# Changing a nanobody against ICEBs1 excisionase

Our target was ICEBs1 excisionase, from Bacillota.

Target sequence: MKKSYLTSKDVMEITGVKKAKAYEIIRGLREKSFDGKEPWGDTYEAQYIGKKVIPVSIFIKAFPHAKAAIRSME

Starting nanobody, numbered sequentially along the chain: QVKLQQSGGGLVQPGGSLRLSCAASESNFFLNAMGWYRQAPGNQRELVATIFEGGKAYYADSVKGRFTISRDNAKNTVYLQMNNLEPGDTAVYYCNLSPLDYGFRPYSYWGQGTQVTVSS

Every structure and every shift in binding here is a computer prediction, not a measurement.

## Ser98Gln

We began in the binder's CDR3 loop, where Ser98 only grazed the target's Phe63 and His65. With Ser98Gln, the target was predicted to find an essentially unchanged partner. Glutamine reached Pro64 and His65 and hydrogen-bonded to the His65 backbone, to no evident benefit. The starting design remained the incumbent, the best so far and the basis for the next step.

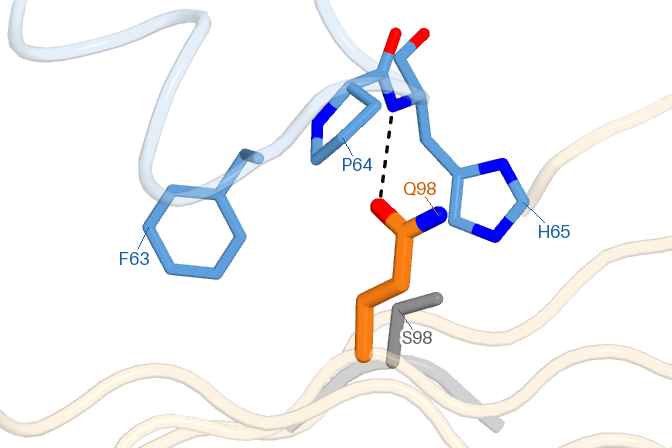
Ser98Gln near Phe63, Pro64 and His65, with the old side chain gray, the new one orange and target residues blue, as in all close-ups. Dashes in these pictures mark polar contacts in a single prediction; a bond that most other predictions lack is treated as absent in the text.

## Pro99Ala

Next door, the binder's Pro99 had no consistent contact with the target. Introduced into this binder, Pro99Ala was a predicted improvement for binding, and it became the incumbent.

Alanine itself just brushed the target's Ala62 and Phe63, but the pose shifted. The binder's Ala33 met Phe63 and its Phe52 gained Phe59 and His65, while its Gly54 lost a backbone hydrogen bond to Thr15. Removing proline's constraint may have let the binder settle better against these rings.

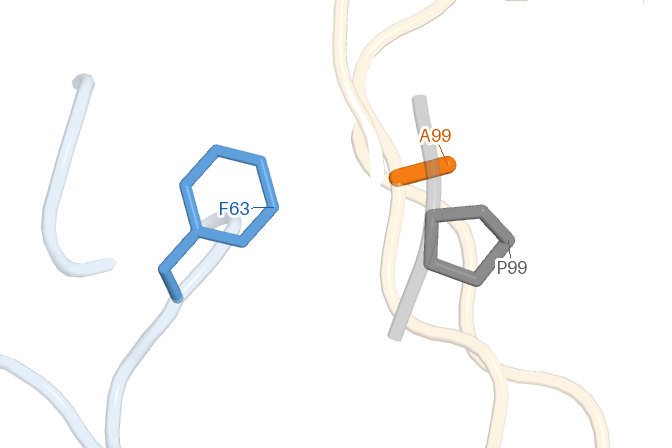
Pro99Ala beside the target's Phe63.

## Tyr58Phe

In CDR2, Tyr58 lay against the target's Ala69 and hydrogen-bonded to the Ile14 backbone. In this model, Tyr58Phe appeared to leave the binder better at binding the target. We carried it forward, so the incumbent now held Ala99 and Phe58.

The ring rested on both Ala68 and Ala69. The hydroxyl's bond was gone, as was a backbone bond from the binder's Lys56 to Thr15. Perhaps this small nonpolar patch simply suited a ring with no polar tip.

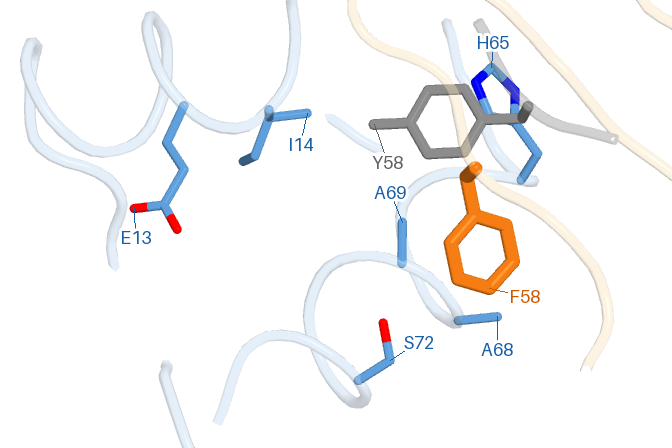
Tyr58Phe among the target's Glu13, Ile14, His65, Ala68, Ala69 and Ser72.

## Gly103Pro

Back in CDR3, Gly103 lightly brushed the target's Lys32. Gly103Pro was likely a wash, and the incumbent stayed. Proline only skimmed Glu38. The binder's Phe30 traded Lys21 and Glu24 for Gly28 and Leu29, and its Leu31 gained Thr15, so gains and losses may have cancelled.

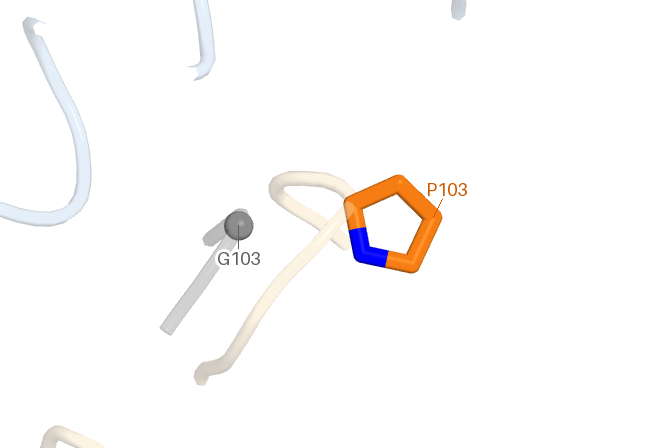
Gly103Pro, with the old binder overlaid on the new pose and no target residue close enough to draw.

## Phe30Ile

In CDR1, Phe30 leaned on the target's Lys21, Glu24 and Ile25, and its backbone hydrogen-bonded to Lys21. With Phe30Ile engineered in, the target was expected to find much the same partner, so we kept the incumbent. Isoleucine stopped packing against Lys21 but retained the hydrogen bond, Glu24 and Ile25. Apparently the ring was dispensable here.

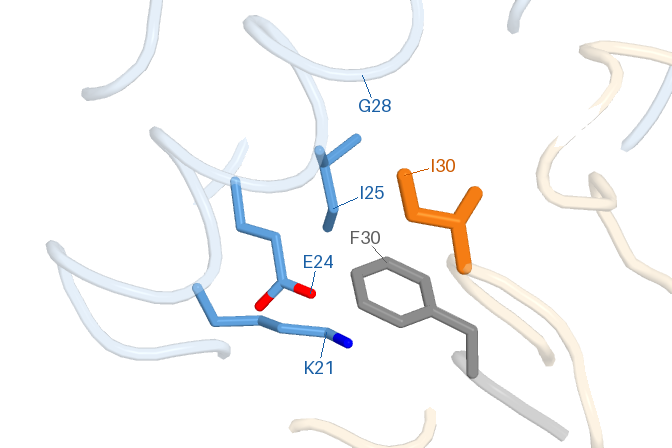
Phe30Ile near the target's Lys21, Glu24, Ile25 and Gly28.

## Phe52Asp

Phe52, in CDR2, nestled among the target's Ile14, Thr15, Phe59, Phe63 and His65. Introduced into this binder, Phe52Asp was a large predicted setback for binding, and we dropped it. The model could no longer place the binder reliably. A short, charged side chain probably could neither fill this largely hydrophobic site nor afford to shed its water there.

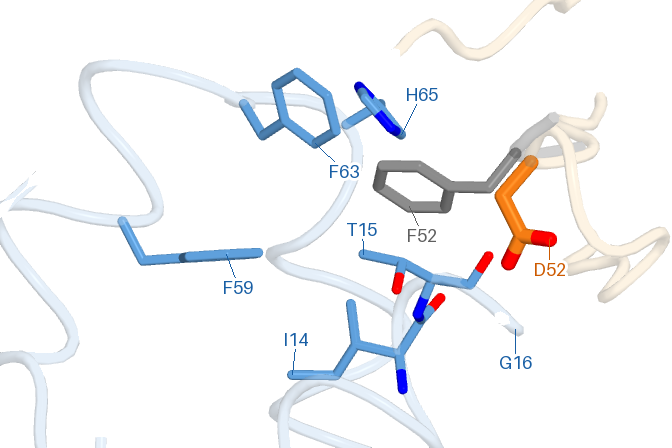
Phe52Asp with the target's Ile14, Thr15, Gly16, Phe59, Phe63 and His65.

## Thr50Asn

Nearby in CDR2, Thr50 sat against the target's His65. In this model, Thr50Asn appeared to leave the binder no better or worse at binding, and threonine stayed. Asparagine kept the contact and added a hydrogen bond to His65. Such a bond may only repay the cost of giving up bonds to water.

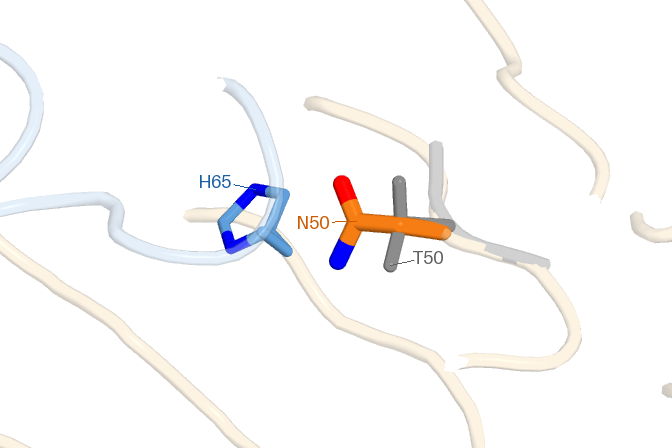
Thr50Asn beside the target's His65.

## Phe104Tyr

Phe104, in CDR3, covered the target's Glu24, Gly28, Leu29 and Lys32. Phe104Tyr was likely a major setback, and we set it aside. Tyrosine held Leu29 and Lys32 but lost Glu24 and Gly28. Glycine's lack of a side chain lets a ring lie close to a helix, and the added hydroxyl may have spoiled that fit.

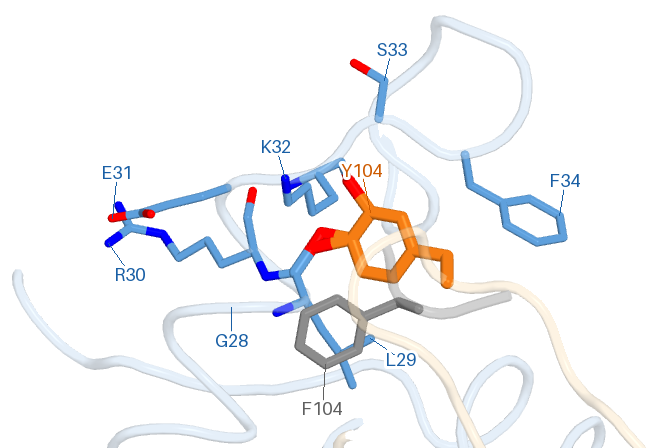
Phe104Tyr, with the old binder overlaid on the new pose, near the target's Gly28 through Phe34.

## Phe104Leu

The next change put leucine in place of that same ring over Glu24, Gly28, Leu29 and Lys32. With Phe104Leu, the target was predicted to find a looser partner, so the incumbent stood. Leucine kept only Leu29 from that patch and reached the target's Ile58, while other contacts reshuffled. Hydrophobicity without a flat face seemed insufficient.

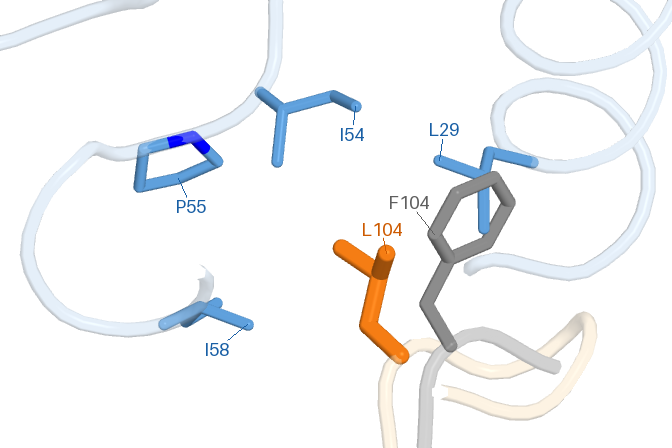
Phe104Leu, with the old binder overlaid on the new pose, near the target's Leu29, Ile54, Pro55 and Ile58.

## Phe52Leu

We returned to the binder's Phe52, surrounded by Ile14, Thr15, Phe59, Phe63 and His65. Introduced here, Phe52Leu was a severe setback for computed binding, and it was discarded. No dependable pose emerged. Leucine is nonpolar, so aspartate's charge probably wasn't the whole story: the site seemed to need the ring's size and shape.

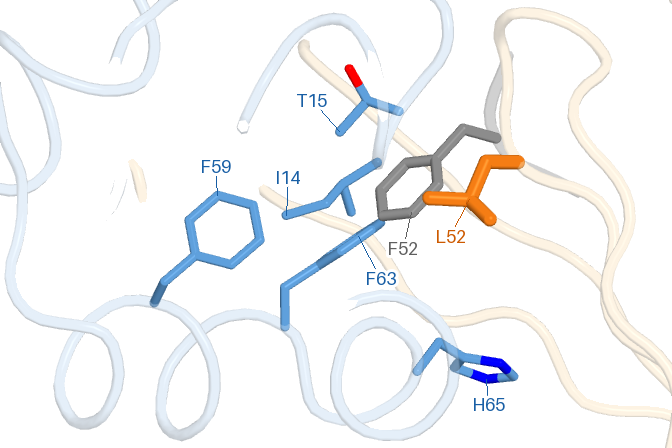
Phe52Leu among the target's Ile14, Thr15, Phe59, Phe63 and His65.

## Gly54Asp

Gly54, in CDR2, hovered at the edge of the target's Thr15, Gly16 and Val17. In this model, Gly54Asp appeared to leave binding about where it was, and we kept glycine.

Aspartate settled against Gly16 and Val17. The binder's Lys56 swapped Ile14 for a salt bridge to Glu13, but its Glu53 lost a salt bridge to Lys21 and its Phe52 lost Phe59. It looked like an even trade.

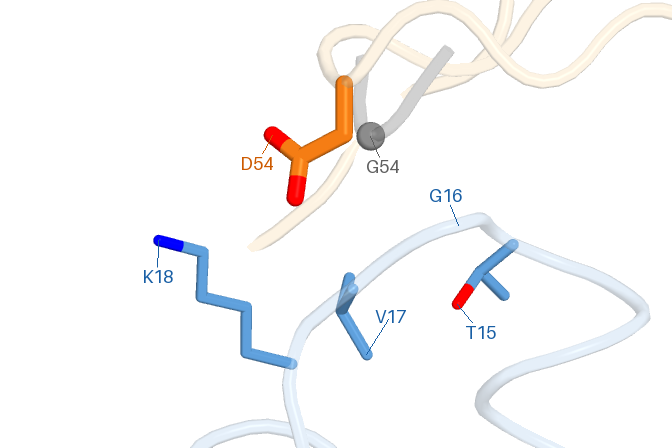
Gly54Asp near the target's Thr15, Gly16, Val17 and Lys18.

## Gly54Pro

Then proline replaced the same glycine, with its faint contacts to Thr15, Gly16 and Val17. Gly54Pro was probably a wash, leaving the incumbent in place. Proline also met Gly16 and Val17, with the same losses as aspartate but no new salt bridge. That such different residues fared alike suggested a tolerant position.

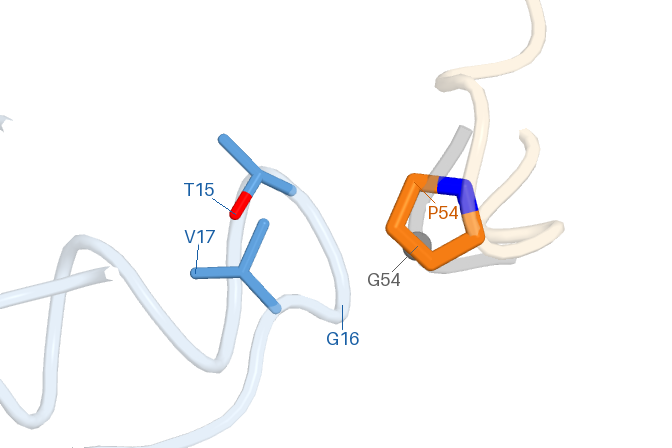
Gly54Pro near the target's Thr15, Gly16 and Val17.

## Phe104His

This step put histidine where the binder's Phe104 spanned Glu24, Gly28, Leu29 and Lys32. With Phe104His, the target was expected to find a looser partner, and phenylalanine stayed. Histidine retained Gly28 and Leu29 but let go of Glu24 and Lys32. Its ring, though flat, was perhaps too small and polar.

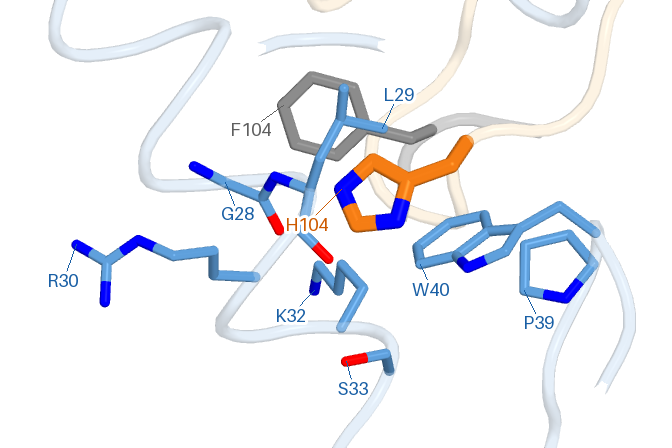
Phe104His, with the old binder overlaid on the new pose, near target residues including Gly28, Leu29, Lys32 and Trp40.

## Phe104Met

Methionine came next at Phe104, facing the same stretch from Glu24 to Lys32. Introduced into this binder, Phe104Met was a predicted setback for binding, and we did not keep it. Methionine reached Gly28, Leu29 and Lys32 but, like the other replacements, missed Glu24. A flexible chain presumably couldn't match a broad, rigid ring.

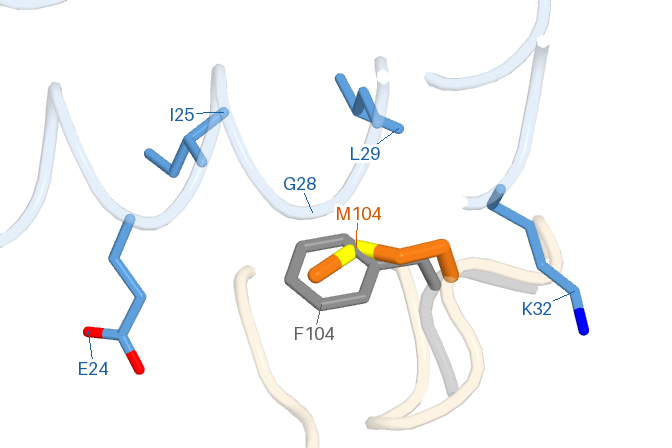
Phe104Met with the target's Glu24, Ile25, Gly28, Leu29 and Lys32.

## Phe52Lys

Now lysine replaced the binder's Phe52 among Ile14, Thr15, Phe59, Phe63 and His65. In this model, Phe52Lys appeared to leave the binder far worse at binding, so the incumbent remained. Again the binder's placement was uncertain. Lysine probably combined the loss of the ring with the cost of burying a charge.

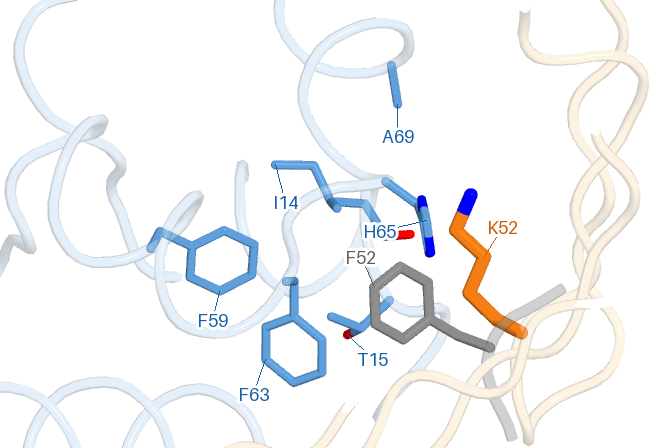
Phe52Lys among the target's Ile14, Thr15, Phe59, Phe63, His65 and Ala69.

## Leu100Tyr

In CDR3, Leu100 touched the target's Leu29, Ala62 and Phe63. Leu100Tyr was likely a large setback, and leucine stayed. Yet tyrosine kept the same neighbors, and the binder's Gly54 regained its backbone bond to Thr15. The contacts didn't explain this result; crowding or a buried hydroxyl is only a guess.

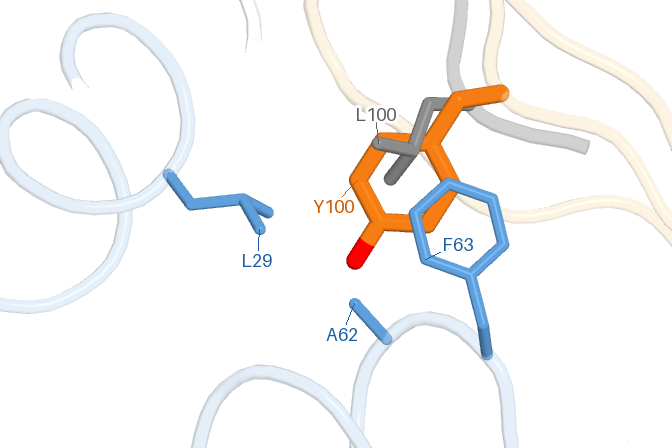
Leu100Tyr beside the target's Leu29, Ala62 and Phe63.

## Leu31Asp

In CDR1, Leu31 rested against the target's Ile25 and Phe63. With Leu31Asp, the target was predicted to find a looser partner, and we kept the incumbent. Aspartate left both for Lys21. Among other shifts, the binder's Ala33 lost Phe63, its Phe52 lost Phe59 and its Glu53 lost the Lys21 salt bridge. A carboxylate was probably a poor match for that oily surface.

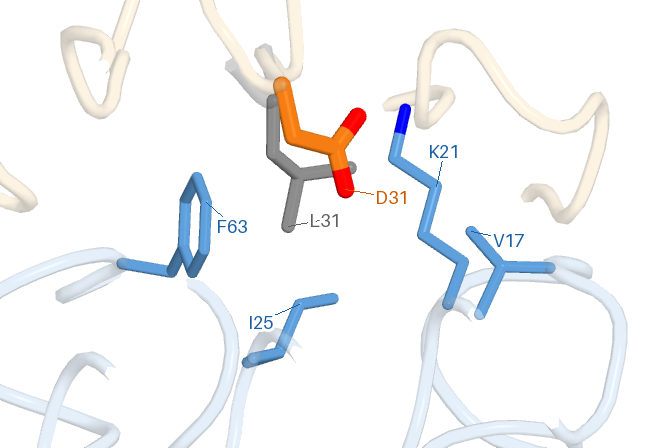
Leu31Asp near the target's Val17, Lys21, Ile25 and Phe63.

## Phe30Leu

We revisited the binder's Phe30, which lay along Lys21, Glu24 and Ile25. Introduced into this binder, Phe30Leu was roughly neutral for predicted binding, and the incumbent stayed. Like isoleucine, leucine lost the packing against Lys21 but kept the backbone bond to it, plus Glu24 and Ile25. A medium-sized hydrophobic residue seemed enough.

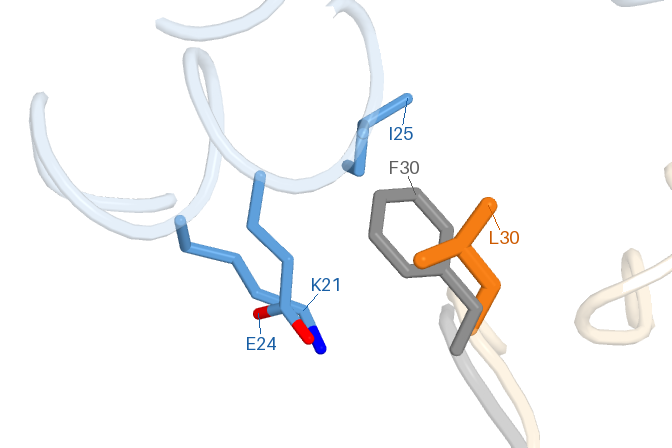
Phe30Leu, with the old binder overlaid on the new pose, near the target's Lys21, Glu24 and Ile25.

## What this target wants

The best design overall carried Pro99Ala and Tyr58Phe. It was predicted to bind far better than the start, with a confidently modelled interface.

Final sequence: QVKLQQSGGGLVQPGGSLRLSCAASESNFFLNAMGWYRQAPGNQRELVATIFEGGKAFYADSVKGRFTISRDNAKNTVYLQMNNLEPGDTAVYYCNLSALDYGFRPYSYWGQGTQVTVSS

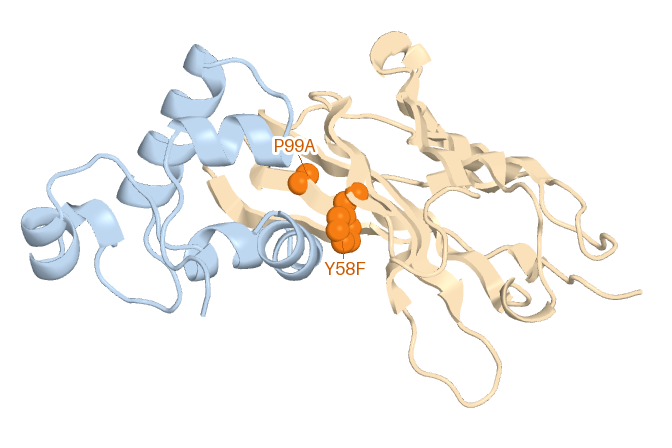
The whole final complex, with the target pale blue, the binder pale orange and side chains that differ from the start as orange spheres.

So what did the predictions favor? Above all, they favored phenylalanine at two binder positions: 52, among the target's Ile14, Thr15, Phe59, Phe63 and His65, and 104, across Glu24, Gly28, Leu29 and Lys32. Every replacement tried at either fared worse.

Around those anchors, they favored leucine at binder positions 31 and 100, both against the target's Phe63, along with phenylalanine over tyrosine at 58 and alanine over proline at 99. Position 30 accepted each hydrophobic residue tried, and the changes at 50, 54, 98 and 103 made little difference.

They argued against charge at 31 or 52, leucine in place of either anchor ring, and tyrosine at 100 or 104. Extra hydrogen bonds to His65 brought no clear gain. In these models, the target mainly rewarded nonpolar side chains of closely fitting shape.